Side-chain changes in a nanobody against a ChsH2 OB-fold protein

Target, a bacterial ChsH2 C-terminal OB-fold domain-containing protein: MSRRAPHLTHERTYFMSEENAASGPLPVVDFLKLPEGGDPFLEGHKCSSCDAVYLGERKACSKCGARGTIEATKLANTGTLYVYSIVHRSFPGIEVPYVSAIVDLDGGGTVKGNLINVEADPEKIEFGMPVEVVYKDALGRKDREGNSYLSYFFQPRS

Starting nanobody (VHH): QVQLVETGGGLVQAGGSLRLSCAASGNTRSIYIMGWFRQAPGKQRELVAAINDDGDTDYADSVKGRFTISRDNTKGSVYLQMNSLKPEDTAVYYCAAGNLLILIDFWRYWGRGTQVTVSS

The predicted pose of the binder on its target:
Amino acid sequence: MSRRAPHLTHERTYFMSEENAASGPLPVVDFLKLPEGGDPFLEGHKCSSCDAVYLGERKACSKCGARGTIEATKLANTGTLYVYSIVHRSFPGIEVPYVSAIVDLDGGGTVKGNLINVEADPEKIEFGMPVEVVYKDALGRKDREGNSYLSYFFQPRS
Amino acid sequence: QVQLVETGGGLVQAGGSLRLSCAASGNTRSIYIMGWFRQAPGKQRELVAAINDDGDTDYADSVKGRFTISRDNTKGSVYLQMNSLKPEDTAVYYCAAGNLLILIDFWRYWGRGTQVTVSS
């Protein structure tokens, strides 16, 4: 269920901005970037001293201890499946089964996400299989203000 | 950017009742689900009850019929009414909130917890 029932309110929706709807969806996480006029991408933060890559901002590198070496970088859209779990029972409003995955992106960055476009069956999913990042609507869900969201997913790369 | 503050914990005799409250503040627009977890000493943290924006609920088997989760959508608050309390309900109770827009960091925000102690 992705919609509120706005017909029950007689108040003008002036404060519910159509600019958000007209400007497209919001990103589900801070490291998913939606540049104007460009393609979505995942942003990492790379240490210029040791090449460690993180998803969140950091003042100091957790691997080598250097400070002032962390800079934003675009993460690759390809990688390999590190681990996965098939989730058969979840919380209210969540369709099951789904595949939770951890992916090692080419060039750095370890990212959690859902693996889609594959049967949720251990016989169809292999450790180390090649995957790619795809960007899709966040499962048709909206927030309480009616904004749509763009998410990232992994899928098999043939 | 979301803070969760629990209130309502305390010491209560077996058979008694407590009502826990959790207030959410900050950028709460993407929260779809809220719930209560508990952790007794030496035990793993377990889900007690959850409620989503549509009012669907889920309960641990050990609390069904005794605990009721509810929420006030206008305040962004969630409540846990705990009746017929037993000593085994003794635990720290944590409010949690989830962003269901991605299925991998489900319970993203957590309160600091409130102690519930049920004496015989």
């Amino acid at each position: 269920m992705s919609r509120r029932a706005p017909h029950l309110t007689h108040e003008r929706t002036y404060f519910m901005s159509e600019e958000n709807a007209a400007s497209g969806p919001l990103p589900v996480v801070d490291f998913l970037k939606l540049p104007e006029g460009g393609d979505p991408f995942l942003e990492g933060h790379k240490c210029s001293s040791c090449d460690a890559v993180y998803l969140g901002e950091r003042k100091a590198c957790s691997k080598c201890g250097a400070r002032g070496t962390i800079e934003a970088t675009k993460l690759a859209n390809t990688g390999t499946l590190y681990v996965y779990s098939i989730v058969h029972r979840s919380f209210p409003g969540i369709e099951v089964p789904y595949v939770s995955a951890i992916v090692d992106l080419d060039g750095g960055g370890t990212v959690k996400g859902n693996l889609i476009n594959v049967e949720a069956d251990p016989e169809k999913i292999e450790f180390g299989m090649p995957v790619e990042v795809v960007y899709k609507d966040a499962l048709g869900r909206k927030d309480r203000e009616g904004n749509s969201y763009l998410s990232y997913f992994f899928q098999p790369r043939s | 950017q979301v803070q969760l503050v629990e209130t309502g914990g305390g010491l209560v005799q077996a058979g008694g009742s407590l009502r826990l409250s959790c207030a959410a503040s900050g950028n709460t627009r993407s929260i779809y689900i809220m719930g209560w977890f508990r952790q007794a000493p030496g035990k793993q943290r377990e889900l007690v009850a959850a409620i989503n924006d549509d009012g669907d609920t889920d309960y641990a088997d050990s609390v069904k019929g005794r605990f009721t989760i509810s929420r006030d959508n206008t305040k962004g608050s969630v409540y846990l009414q705990m009746n017929s309390l037993k000593p085994e309900d003794t635990a720290v109770y944590y409010c949690a909130a989830g962003n269901l827009l991605i299925l991998i960091d489900f319970w993203r925000y957590w309160g600091r917890g409130t102690q519930v102690t049920v004496s015989s």

The site comprised the target's R89–I94 loop, its largely charged A138–E145 loop, strand residues Y98, S100, K112–N114, S151 and Y152, and loop residues V28 and Y149. All structures and effects on binding were computed, not measured. Numbering runs sequentially along each chain and follows no antibody scheme. Each mutant was built from and compared with the parent sequence, the best nanobody up to that point.

Mutant 1. R29S and I33L changed CDR1, where R29 lay against target D143 and E145 and I33 against target F91. The mutant was predicted to bind better and became the parent sequence. S29 gave up D143 but kept E145 and a hydrogen bond between its backbone and that of target R144, while L33 still met F91. The long arginine seemed dispensable, although neither change could be credited alone.

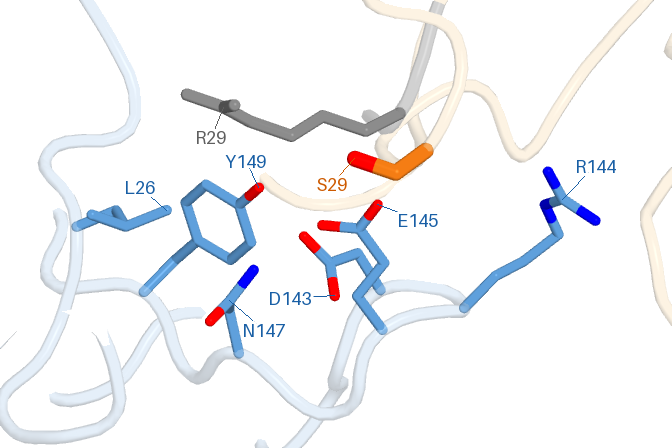
R29S beside target D143, R144 and E145, with the old side chain gray, the new one orange and target residues blue. Each close-up shows one of several predicted models, with close polar atoms joined by dashes; a bond that most other predictions lack is treated as absent in the text.

Mutant 2. I104V and W107F shrank two CDR3 residues, the first touching target K112 and G113, the second target F91. Predicted binding was about the same, and the parent sequence stayed. Both replacements kept those partners, while binder I102 shifted from target V28 to Y152. Slightly smaller hydrophobic side chains appeared to be tolerated.

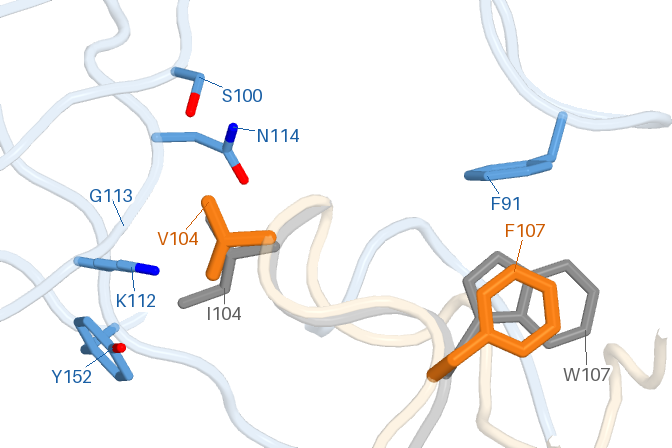
I104V and W107F with target F91, K112 and G113.

Mutant 3. D56Y replaced a CDR2 aspartate that only grazed target P92 and G93. It was predicted to weaken binding and was dropped. Y56 settled against P92, but binder A50 and N52 lost their contacts there, including the hydrogen bond from N52. The ring probably displaced more useful neighbors.

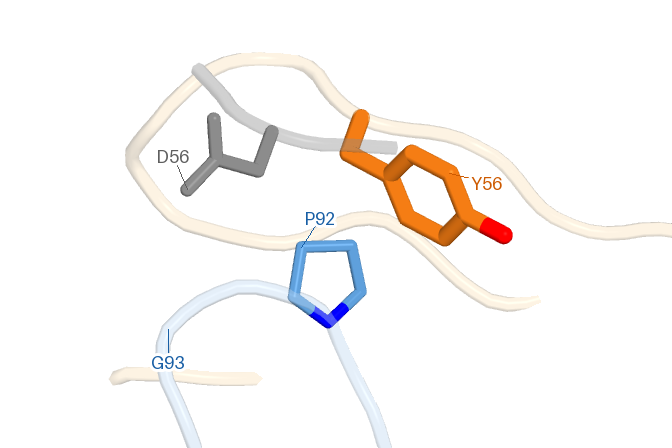
D56Y next to target P92 and G93.

Mutant 4. I104Q and R108S altered CDR3, where I104 rested on target K112 and G113 and R108 brushed target V28 and V29. The pair was predicted to bind worse and was not kept. Q104 held the same partners, and S108 had no stable contact. Binder N99 gained a hydrogen bond to the V28 backbone, but binder L103 lost its backbone bond to target N114, and binder L100 left target I94. A polar residue at 104 may have unsettled the loop, though R108S could also have contributed.

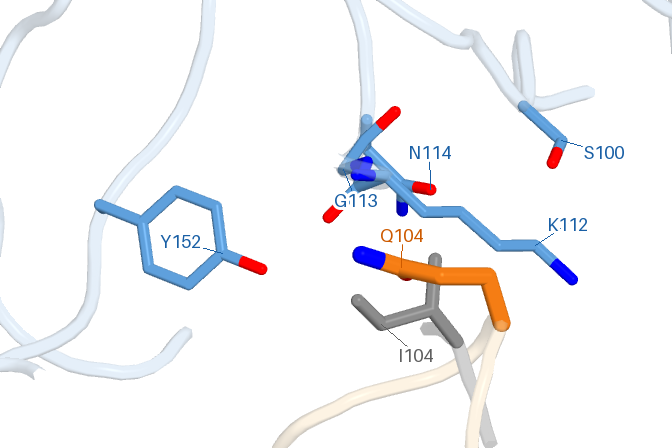
I104Q among target K112, G113 and N114.

Mutant 5. T57S changed a CDR2 residue at the fringe of target P92, and I104S changed the CDR3 contact with target K112 and G113. Predicted binding weakened, so the parent sequence stood. S57 remained marginal. S104 hydrogen-bonded to target S100, N114 and the G113 backbone, but left K112, which also lost its salt bridge with binder D105. The new bonds may not have repaid those losses, since polar groups must shed water to form them.

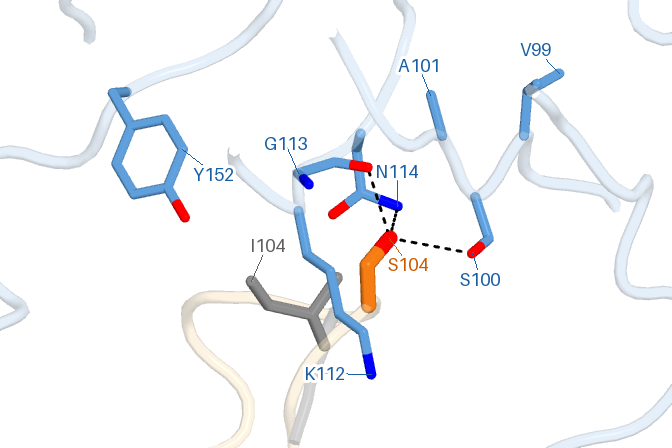
I104S with target S100, K112, G113 and N114.

Mutant 6. Y32L replaced a CDR1 tyrosine that leaned on target R141 and hydrogen-bonded to it. This change was predicted to strengthen binding and was carried forward. L32 contacted target D143 instead. Binder I102 gained contact with target Y152, while binder L103 lost its packing against target N114. The smaller leucine plausibly fitted the charged loop better, even without a hydrogen bond.

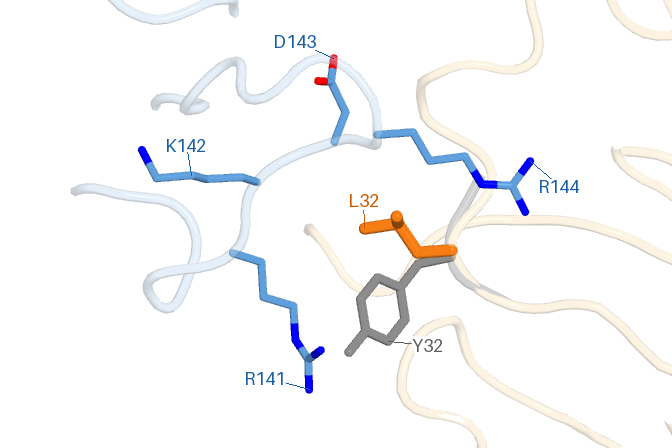
Y32L beside target R141 through R144.

Mutant 7. S30I changed a CDR1 residue that skimmed target D143 and Y149, and D53Q changed the CDR2 salt-bridge partner of target R144. Predicted binding hardly moved, and neither change was adopted. I30 stayed peripheral, Q53 made only glancing contact, and binder I31 lost a backbone hydrogen bond to R144. Either the salt bridge was worth little or S30I offset its loss.

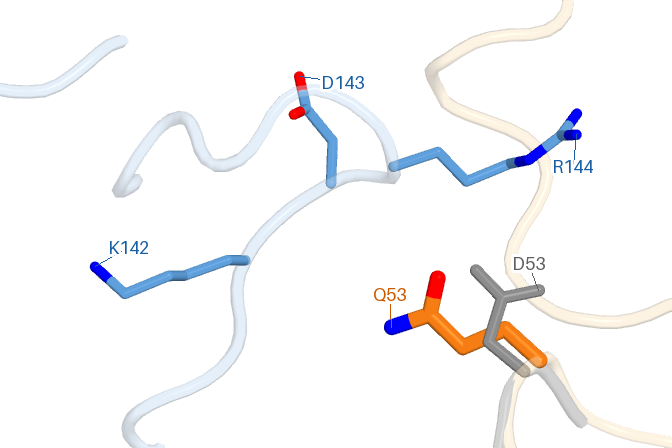
D53Q near target K142, D143 and R144.

Mutant 8. I104N put a short amide where the CDR3 isoleucine met target K112 and G113. The mutant was predicted to bind far worse and was discarded. N104 kept both partners, reached target S100 and hydrogen-bonded to the G113 backbone, yet binder D105 again lost its salt bridge to K112. As a lone change, it gave the clearest sign that position 104 favored a nonpolar side chain.

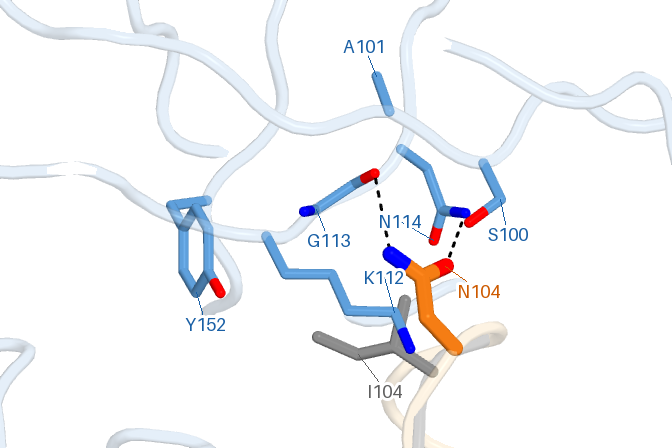
I104N with target S100, K112 and G113.

Mutant 9. T28Y enlarged a CDR1 residue that scarcely reached target R144, and I102V trimmed the CDR3 contact with target Y152. Together they were predicted to weaken binding greatly and were dropped. Y28 made a backbone hydrogen bond to R144, and V102 touched target V28 instead of Y152. That shift was a doubtful explanation, because earlier designs had tolerated I102 on either partner.

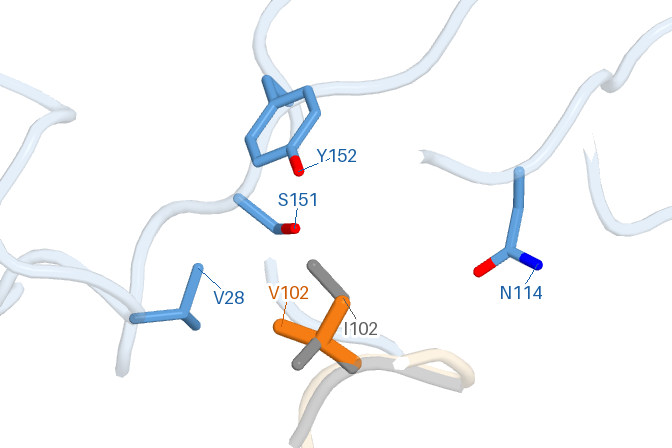
I102V with target V28 and Y152.

Mutant 10. N52L replaced the CDR2 residue hydrogen-bonded to the target P92 backbone, and L101Y replaced a CDR3 leucine lying against target R141 and Y149. The mutant was predicted to bind worse and was set aside. L52 touched target F91 and P92, and Y101 added target V28 and D143. However, the P92 hydrogen bond disappeared, as did the binder's D53 salt bridge and its F106 contact with target I94. The added surface may have cost better-placed interactions.

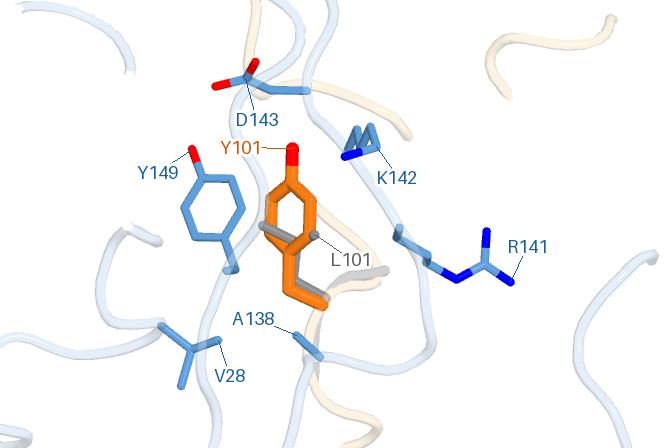
L101Y among target V28, R141, D143 and Y149.

Mutant 11. T28W and D58Y introduced aromatic rings in CDR1, at the edge of target R144, and in CDR2, against target P92. Predicted binding was much weaker, and the parent sequence remained. W28 lay on R144 and Y58 on P92, but binder A50 and N52 no longer pressed against that proline. Crowding like that suspected for D56Y was possible, although both mutants with a ring at 28 also fared badly.

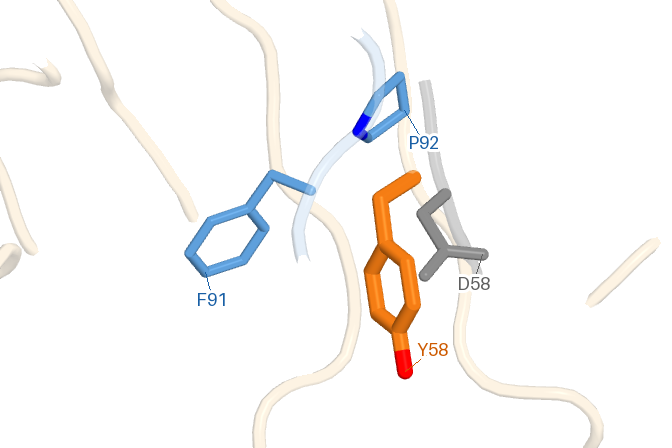
D58Y beside target F91 and P92.

Mutant 12. F106K substituted lysine for the CDR3 ring that contacted target F91 and I94. It was predicted to bind far worse and was rejected. The binding geometry could not be modelled reliably, so no new contacts could be assigned. Placing a charge on this hydrophobic patch was probably costly.

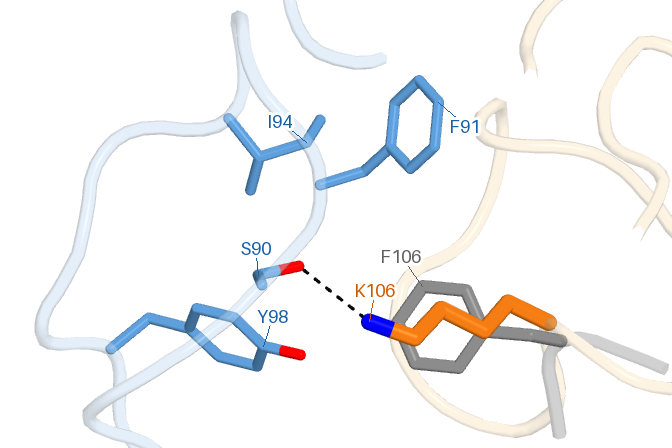
F106K with target F91, I94 and Y98.

Mutant 13. F106L placed leucine at the same contact with target F91 and I94. The change was predicted to weaken binding and was not kept. L106 still reached both residues. The loss was milder than with lysine, suggesting that hydrophobicity supplied part of the benefit and the broad ring the rest.

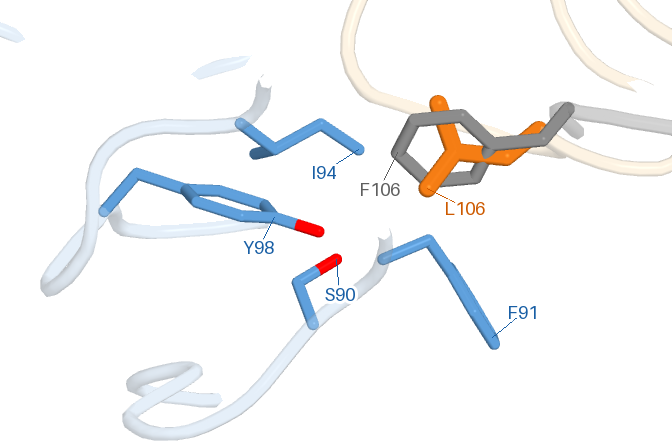
F106L with target F91, I94 and Y98.

Mutant 14. S30I, on the CDR1 margin near target D143 and Y149, was combined with L100M in CDR3, where leucine touched target I94 and R141. This mutant was predicted to bind better, and both changes entered the parent sequence. I30 remained peripheral, and M100 kept both partners and a backbone hydrogen bond to R141, so the contacts did not explain the gain. Flexible methionine may have fitted more closely, but it was never tested alone.

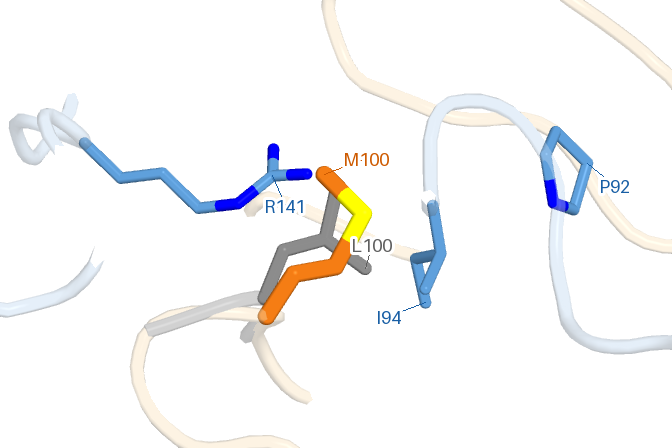
L100M near target P92, I94 and R141.

Mutant 15. S29Y and L33I changed CDR1, where S29 touched target E145 and bonded to the R144 backbone, and L33 met target F91. The pair was predicted to weaken binding sharply and was discarded. Y29 contacted target D143 and E145 but lacked the backbone bond. I33 kept F91, while binder framework residue L47 lost it and binder A50 and N52 loosened from target P92. The tyrosine may have shifted the nanobody, or restoring isoleucine may have undone an earlier gain.

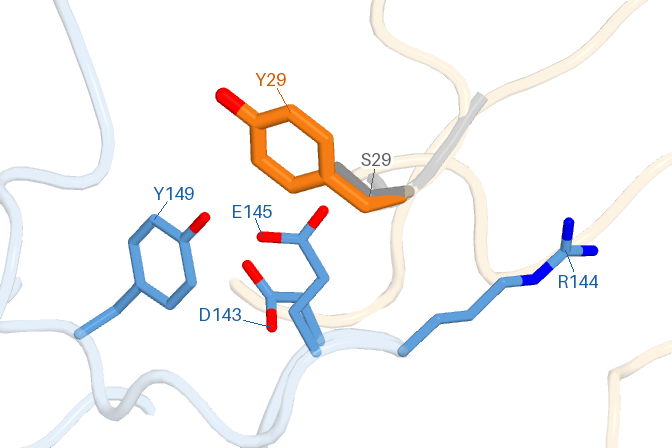
S29Y beside target D143, R144 and E145.

Mutant 16. I102L and F106L altered the CDR3 contacts with target Y152 and with target F91 and I94, respectively. The mutant was predicted to bind worse, leaving the parent sequence in place. Both leucines kept those partners, and binder M100 and L101 gained target G93 and A138. F106L had been unfavorable alone and probably explained the loss.

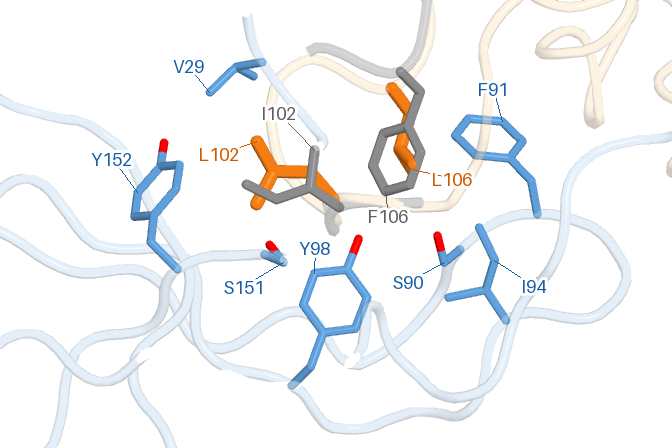
I102L and F106L with target F91, I94 and Y152.

Mutant 17. I31D changed a CDR1 residue in faint contact with target R144. L103T changed a CDR3 leucine nestled among target I94, Y98 and L139, with a backbone hydrogen bond to target N114. Predicted binding fell steeply, and both were dropped. D31 stayed marginal, while T103 touched Y98 and hydrogen-bonded to N114 but lost I94 and L139. An underfilled hydrophobic pocket was a likely cause, though I31D could not be excluded.

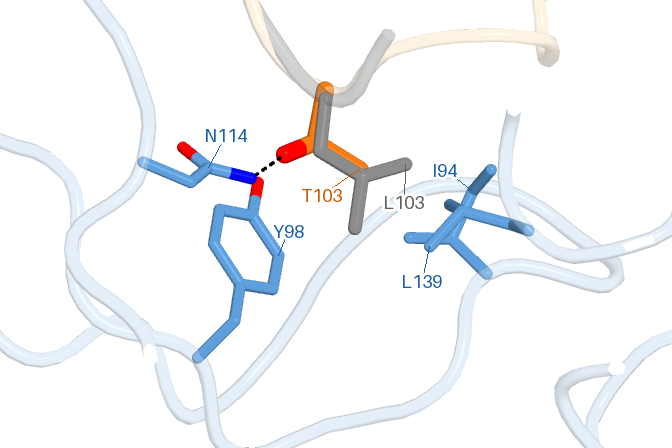
L103T among target I94, Y98, N114 and L139.

Mutant 18. L32P replaced the CDR1 leucine resting on target D143. It was predicted to weaken binding and was not retained. P32 made no lasting contact with the target. Proline probably lacked the reach and may also have constrained the loop.

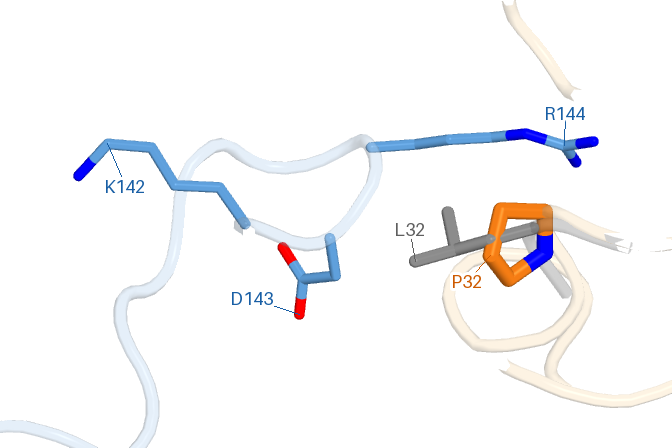
L32P near target K142, D143 and R144.

The best design was mutant 14, carrying R29S, S30I, Y32L, I33L and L100M. It was predicted to bind far better than the starting nanobody, with a confidently modelled interface.

Final sequence: QVQLVETGGGLVQAGGSLRLSCAASGNTSIILLMGWFRQAPGKQRELVAAINDDGDTDYADSVKGRFTISRDNTKGSVYLQMNSLKPEDTAVYYCAAGNMLILIDFWRYWGRGTQVTVSS

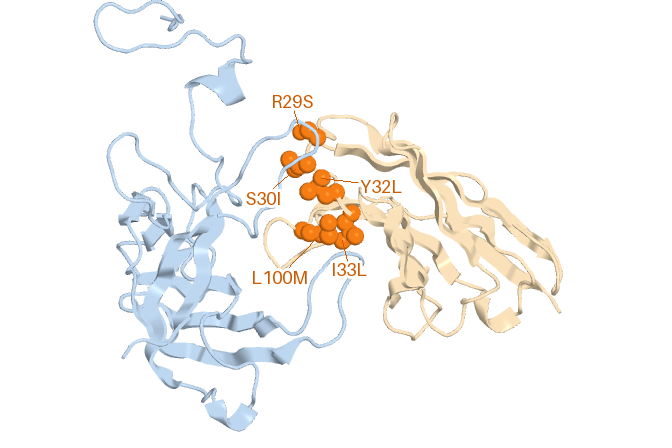
The final complex, with the target pale blue, the binder pale orange and side chains that differ from the start as orange spheres.

Against this target, the predictions favored a largely hydrophobic CDR3. Binder F106 covered target F91 and I94, and L103 sat among target I94, Y98 and L139. Position 104 suited isoleucine, or apparently valine, against target K112 and G113, beside the binder's D105 salt bridge. Binder M100, L101 and I102 extended this surface to target R141, Y149 and Y152, while L33, L47 and an aromatic residue at 107 gathered around target F91. The favored CDR1 had leucine at 32 and a serine at 29 that preserved the backbone bond to target R144, and the favored CDR2 kept compact A50, N52 and D58 around target P92.

The predictions disfavored polar residues at binder position 104, lysine or leucine at 106, proline at 32 and tyrosine at 56. Threonine at 103 and aromatic rings at 28, 29, 58 and 101 were also suspect, though tested only in pairs. Extra hydrogen bonds or bulk generally did not help when they disturbed existing contacts.